The starting design is a 92-residue helical minibinder that rests its first two helices against a helix and neighbouring strands and loops of its target, a SIMPL domain-containing protein from Microbacteriaceae. All structures here are modelled, and all effects on binding are predicted from those models rather than measured.

Target sequence: MAITITVSGEAELRKAAERATVKLSVGFEGPERADVLRQSSALHSELTAELGTMHSPESGPVLEWSSEQLRVWGQRPWSQTGEQLPVVYYSAASVTATFTDFAALSHWVGEVAVLDGVTVNGVDWSLSDESRHELDSAVQRNAVAAAVRKAEIYAESLGFTGVIPEAISDPGLLGDDDAPMPRMAMRASMSASDAGGDFTTLKPEEIRVSAAVHARFSAG

Starting design: SARLMYRFILNLYIIFQIALRNGGEGLEEMVRRQMRQFRRQLRRMLREAGGGEVDEEEVERRMEEMRQFERRLYEDPYVPLDKDELDRRRRQ

Co-folded model of the target and the binder:
């Protein structure tokens, strides 16, 4: 007569990125420390000054930026013959900037990427915190709605008219009664992903978020 | 030269990703600029390594590698980079 229907609901939403965080490095090498320091300091100062002029937390194009302190150090190269070679000096600093205006990002990166001493390490695509919160909430609501629709389909297929919700949980948590949680249910995905910030994750496509729920209903 | 290749491969990847989000505006000019600068810096590096002489065959070989990568990006800008290949170039 009355039956229990337990289902999973899943949903995914996508949104175009709203922010791009570029990571770049300043670095030189050479036989004289003073020259390495001078070249590095000049380049580092120019890049950070440019970011500073673009920075506005309210109107951007640069929402925020940061930089490591410039480091300079010396190292003797290894010699195949064991002879002592002269010291070579190196410099390094990491610079990170978050853009909200992608045309400004494109222009600035196009200008600086060709400069000696600059390596552009990658771009991280993301959403604002507010957009991410809204998207997370919406996808969770959609996952619940999907579970309800699936339970309604099951109930109708069995000759019932409608369902009454009894329980809802993240995947794998409906096991509060003594039933063991299935391993497959525990692995049902509850995930969100942004485009990553390293080179292997330069996927400029939409930001994807997903949600899954487990739900129990009665029909009768 | 492996470090220089790595740097400009990253540059091209990033430029394509950014420009395509802006409808491709300015992409061709940015690519041309990257290729010009790659050639200039490649020639300088090879001159220094070769004691003042430039191996023009090596320049053209490296330029052709970069053009092949550029062509692949125009065909499919979402092709993921081969991280193992890039790590090999960095270590070279």
């Amino acid at each position: 007569m009355a039956i229990t229907i337990t289902v999973s609901g899943e949903a995914e939403l996508r949104k175009a990125a709203e922010r791009a965080t570029v990571k770049l490095s300043v670095g030189f090498e050479g036989p004289e420390r003073a020259d390495v320091l001078r070249q590095s300091s000049a380049l580092h100062s120019e890049l950070t000054a440019e970011l500073g002029t673009m920075h506005s937390p309210e109107s951007g194009p640069v929402l925020e930026w940061s930089s490591e302190q410039l480091r300079v150090w010396g190292q003797r190269p290894w010699s195949q013959t064991g002879e002592q070679l002269p010291v070579v000096y190196y410099s390094a600093a990491s610079v990170t900037a978050t853009f909200t205006d992608f045309a400004a990002l494109s222009h600035w990166v196009g200008e600086v990427a060709v400069l000696d001493g600059v390596t552009v390490n990658g771009v991280d695509w993301s959403l604002s915190d507010e957009s991410r919160h809204e998207l997370d909430s919406a996808v969770q609501r959609n996952a619940v709605a999907a579970a309800v629709r699936k339970a309604e389909i099951y109930a109708e297929s069995l000759g019932f008219t409608g369902v009454i919700p009894e329980a809802i949980s993240d995947p794998g948590l409906l096991g509060d009664d003594d039933a063991p949680m299935p391993r497959m249910a525990m692995r049902a995905s509850m995930s969100a992903s942004d485009a990553g910030g390293d080179f292997t994750t330069l996927k400029p496509e939409e930001i994807r978020v997903s949600a899954a729920v487990h739900a129990r209903f009665s029909a009768g | 030269s492996a470090r220089l290749m790595y740097r400009f491969i990253l540059n091209l990847y990033i430029i394509f990703q950014i420009a395509l989000r802006n409808g491709g505006e300015g992409l061709e000019e940015m690519v041309r600029r990257q290729m010009r600068q790659f050639r200039r810096q490649l020639r300088r590096m090879l001159r220094e390594a070769g004691g003042g002489e430039v191996d023009e065959e090596e320049v053209e070989r490296r330029m052709e590698e970069m053009r092949q990568f550029e062509r692949r990006l125009y065909e499919d800008p979402y092709v993921p980079l081969d991280k193992d290949e890039l790590d090999r170039r960095r270590r070279q």

Round 1 combines R7S, N11W and K83Y. On the binder's first helix, Arg7 hydrogen-bonds to the target backbone at Ala113, Val114, Leu115 and Val118, and Asn11 does so at Ala113; binder Lys83 has no lasting contact. The variant is predicted to weaken binding greatly. It has no reliable modelled placement, so lost backbone bonds and tryptophan's bulk are only possible causes.

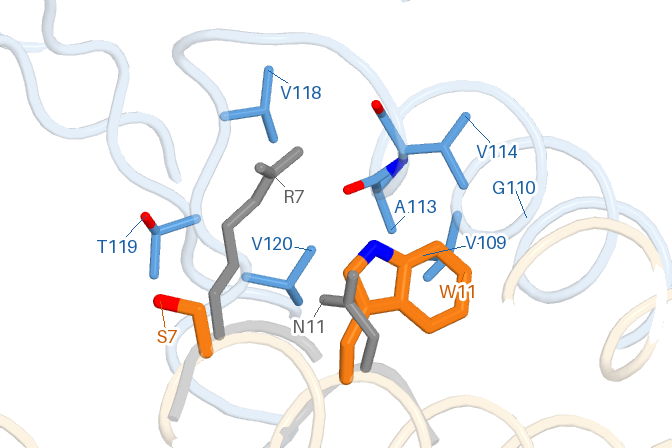
R7S and N11W are overlaid on the earlier pose near target Ala113 and Val118, with old side chains gray, new ones orange and target residues blue. Here and below, any dashes link polar atoms that lie close in one sampled model; the description keeps to bonds found in a majority of the models.

Round 2 tries I18F alone. Binder Ile18 nestles among target Leu105, Ser106, Val109 and Trp125. A large drop in affinity is expected. No clear binding arrangement emerges, but since phenylalanine is also hydrophobic, its size or shape is the likely problem.

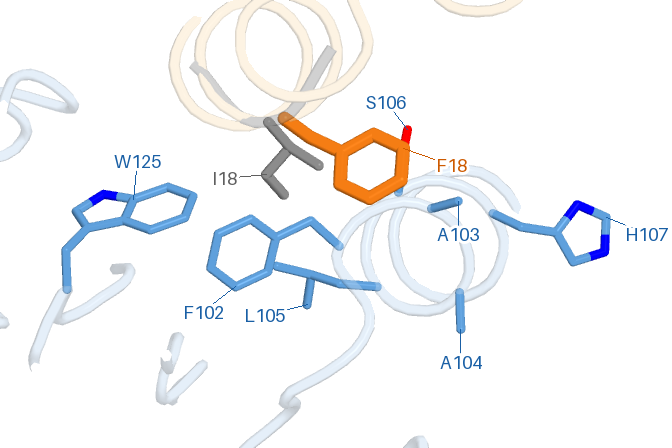
I18F is overlaid on the earlier pose beside target Leu105, Ser106 and Trp125.

Round 3 pairs I9Q with Q34K. Binder Ile9 makes no consistent contact, while Gln34, on the second helix, grazes target Gly110, Ala113 and Val114. The pair is predicted to weaken binding. Lys34 hydrogen-bonds to the target backbone at Ala113 and Val118, but the binder sits differently, and the new bonds may not make up for that rearrangement.

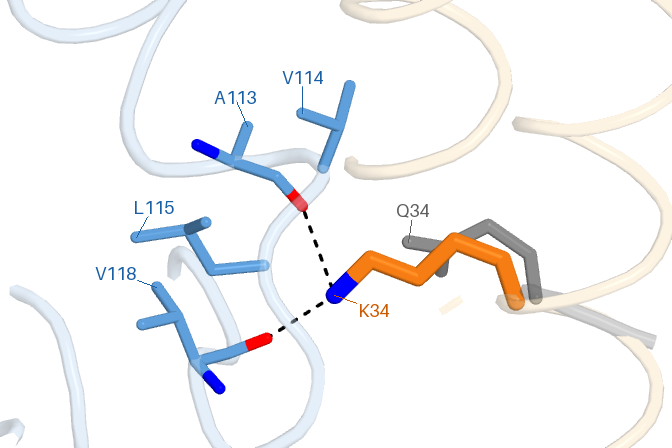
Q34K appears near target Ala113, Val114 and Val118, with the old binder overlaid on the new pose.

Round 4 makes Q17F and I18Q. Binder Gln17 leans on target Pro204, while Ile18 occupies the patch around target Leu105 and Trp125. These mutations are expected to reduce affinity sharply. The pose is uncertain, though a polar amide plausibly suits that greasy patch poorly.

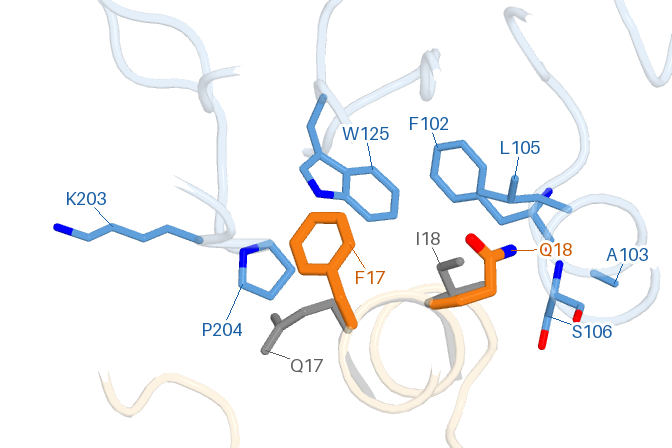
I18Q and Q17F are overlaid on the earlier pose near target Leu105, Trp125 and Pro204.

Round 5 brings R7M, R33D and Q41N. Binder Arg7 bonds to the target backbone, Arg33 forms a salt bridge with target Glu111, and Gln41 hydrogen-bonds to target Val114 and Asp116. Much weaker binding is predicted. The new contacts cannot be assigned, but an aspartate facing a glutamate could turn attraction into repulsion.

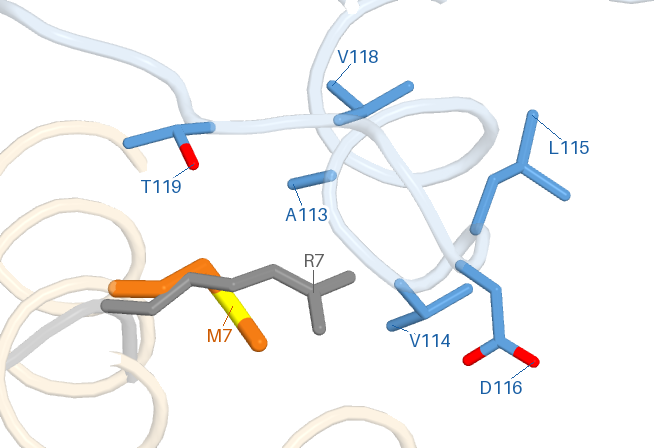
R7M is overlaid on the earlier pose beside target Leu115, Val118 and Thr119.

Round 6 tests Q17Y and Q41K, replacing the glutamine on target Pro204 and the one bonded to target Val114 and Asp116. Affinity is expected to fall steeply. With no dependable pose, the contacts offer no explanation.

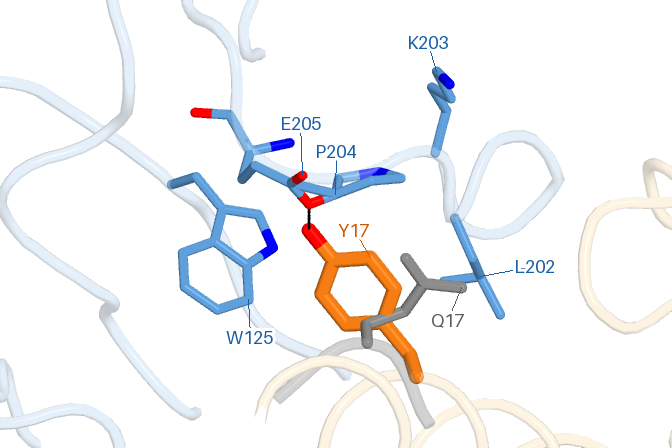
Q17Y is shown with target Trp125, Pro204 and Glu205.

Round 7 combines R7V and Q17I, changing the arginine that bonds to the backbone around target Leu115 and the glutamine on target Pro204. This is predicted to weaken binding severely. The placement is unresolved; valine's side chain cannot hydrogen-bond, but either mutation could be responsible.

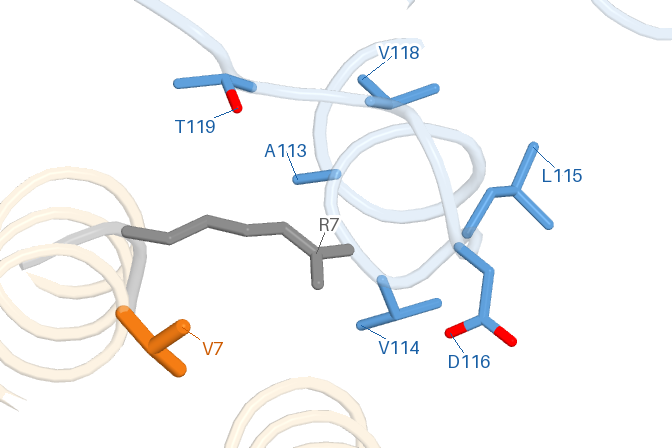
R7V is overlaid on the earlier pose near target Ala113, Leu115 and Val118.

Round 8 makes R7I and L81Q. Besides its backbone bonds, binder Arg7 lies against target Thr119, whereas Leu81, in a binder loop, has no regular partner. A large loss of affinity is expected, so the starting sequence remains the working design. Again no pose is trustworthy, and the loss of a hydrogen-bond donor at position 7 is a reasonable suspect.

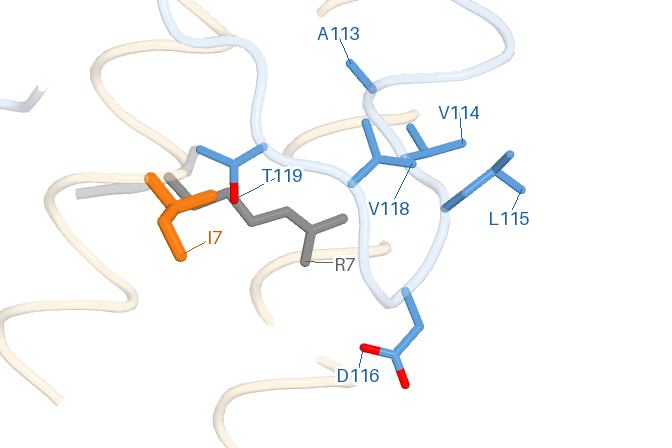
R7I is shown with target Leu115, Val118 and Thr119.

Round 9 introduces I14Y and N22Y on the first helix. Binder Ile14 lies on a target strand at Val120, Gly122 and Val123, and Asn22 touches target Phe102 and bonds to its backbone. The pair is predicted to strengthen binding greatly and becomes the working design. Tyr14 keeps the strand contacts and adds a hydrogen bond to the backbone of target Asn121, while Tyr22 contacts and bonds to both Phe102 and Ala103 of the target. Tyrosine's broad ring and polar tip may suit this exposed backbone, though the two contributions cannot be separated here.

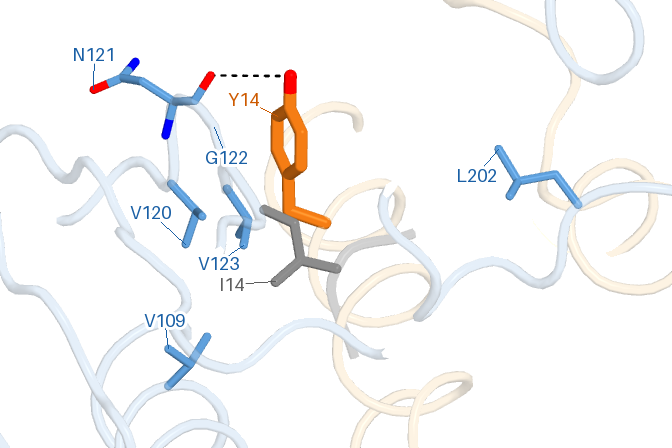
I14Y is shown with target Val120, Asn121, Gly122 and Val123.

Round 10 tries Q37A on the second helix, where binder Gln37 touches target Val114 and bonds to its backbone. The mutation is expected to enhance affinity and is kept. Ala37 still meets Val114, and the binder shifts, bringing its Phe16 and Leu20 onto target Phe199. The smaller side chain probably permits hydrophobic packing that outweighs the lost hydrogen bonds.

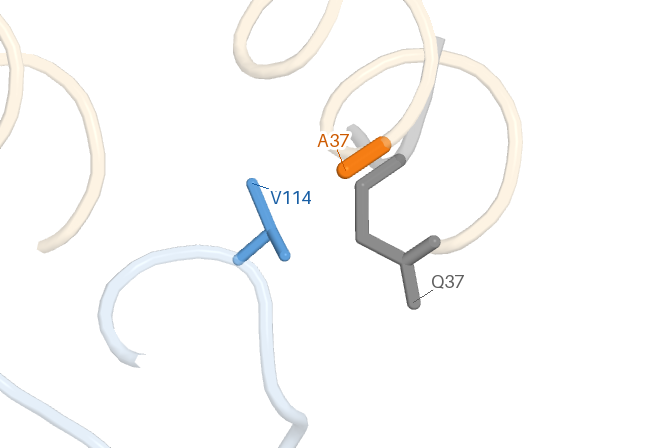
Q37A is shown beside target Val114.

Round 11 pairs R21E with P77F. Binder Arg21 stretches across target Phe102, Trp125 and Pro204 and bonds to the backbone of Glu205; Pro77, in a binder loop, rests on target Phe199 and Leu202. Binding is predicted to weaken greatly, and the pair is dropped. Glu21 retains only Pro204, and although Phe77 covers more of the target loop, the binder moves and its Phe16 and Leu20 leave Phe199. A carboxylate near aromatic rings and Glu205 may be unfavourable, or the bulkier loop residue may displace the helix.

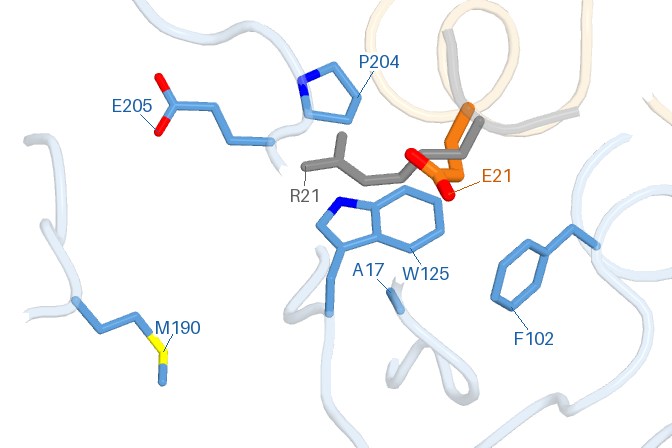
R21E is shown with target Phe102, Trp125, Pro204 and Glu205.

Round 12 makes R7K, Y22N and Q34L. In the working design, Arg7 bonds to the target backbone at Leu115 and Val118, Tyr22 contacts target Phe102, Ala103 and Ser106, and Gln34 touches target Val114. Together they are expected to enhance affinity, and all three carry forward. Lys7 keeps the Leu115 bond, Asn22 rests on Ala103 and Ser106, and Leu34 covers target Ala113 and Val114. Binder Asn11 also gains backbone bonds to target Val118 and Val120. Those bonds and leucine's nonpolar fit may explain the gain, and tyrosine at position 22 appears dispensable.

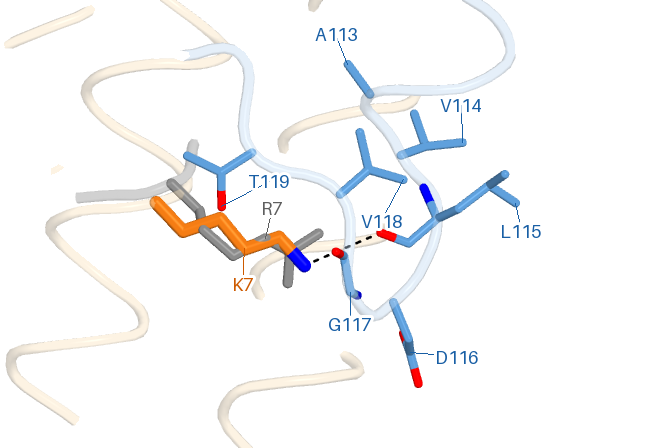
R7K is shown with target Leu115, Val118 and Thr119.

Round 13 tests R3K and K7S. Binder Arg3 only brushes target Glu29 and Tyr90, while Lys7 bonds to target Leu115 and lies against Thr119. Predicted binding is essentially unchanged, so the working design stands. Lys3 forms a salt bridge with Glu29, and Ser7 hydrogen-bonds to target Thr119 and the backbone of Val118. These contacts may offset the lost bond, suggesting that serine's effect depends on the surrounding design, given round 1.

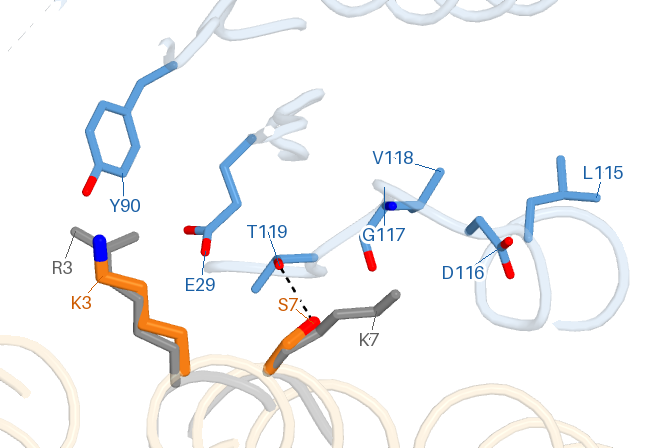
K7S and R3K are shown with target Glu29, Val118 and Thr119.

Round 14 tries L27I, where the binder's second helix meets target Phe199. Affinity is expected to stay about level, and the mutation is not kept. Ile27 only skims the ring, binder Leu20 gains target Leu202, and binder Arg21 loses its bond to target Glu205. These small changes seem to balance.

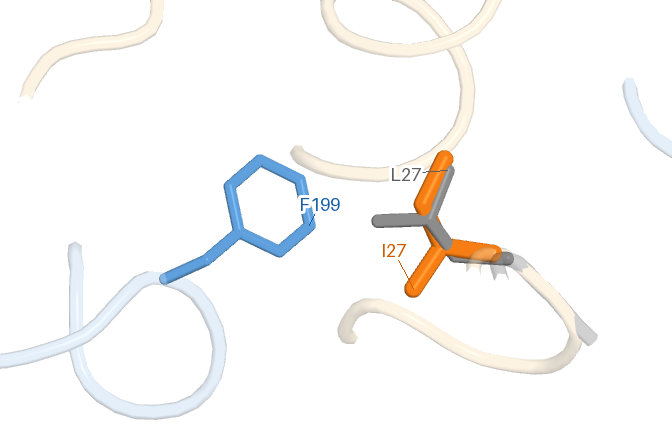
L27I is shown beside target Phe199.

Round 15 combines R21V and R44Q. Binder Arg21 spans target Phe102, Trp125, Pro204 and Glu205, and Arg44 forms a salt bridge with target Asp116. Little change in binding is predicted, and neither is adopted. Val21 still touches both aromatic rings, while Gln44 loses the bridge and binder Phe16 and Leu20 leave target Phe199. New contacts from binder Asn22 and Tyr78 to target Phe102 and Lys203, respectively, may compensate.

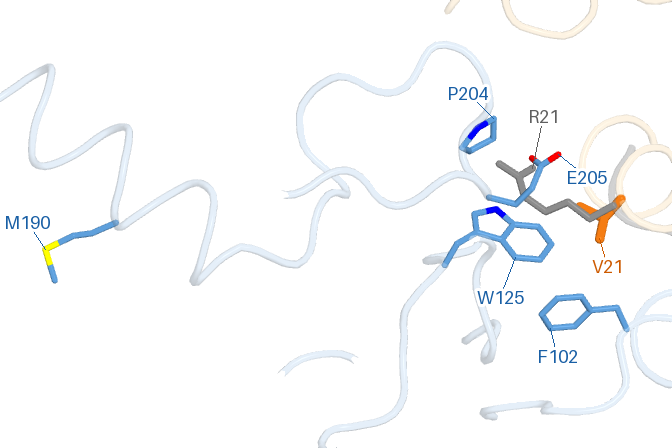
R21V is shown with target Phe102, Trp125 and Glu205.

The best design overall comes from round 12. It differs from the start by R7K, I14Y, Q34L and Q37A, has a confidently modelled interface, and is predicted to bind far more strongly.

Final design: SARLMYKFILNLYYIFQIALRNGGEGLEEMVRRLMRAFRRQLRRMLREAGGGEVDEEEVERRMEEMRQFERRLYEDPYVPLDKDELDRRRRQ

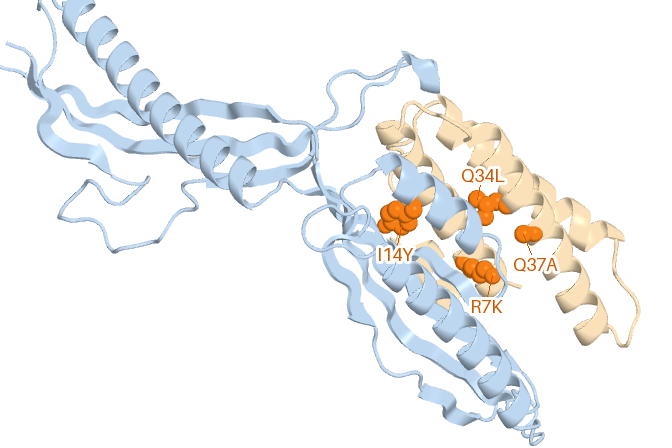
The final complex shows the target in pale blue and the binder in pale orange, with side chains that differ from the start as orange spheres.

Against this target, the predictions favour a first helix that combines hydrogen bonds to the target backbone with closely fitted packing. That means a donor such as lysine at binder position 7, asparagine at 11, tyrosine at 14 along the target strand, and isoleucine at 18 by target Leu105 and Trp125. Binder position 21 appears to need contact with target Phe102 and Trp125 more than a positive charge. On the second helix, they favour leucine at 34 and a small alanine at 37 against target Val114, with binder Arg33 and Gln41 retained opposite target Glu111 and Asp116. Hydrophobic binder residues at 16, 20, 27 and 77 gather around target Phe199.

The clearest thing to avoid is phenylalanine at binder position 18. The predictions also disfavour glutamine there, nonpolar residues at 7, hydrophobic or aromatic replacements at 17, and acidic residues at 21 or 33, although each of these is tested only alongside other mutations.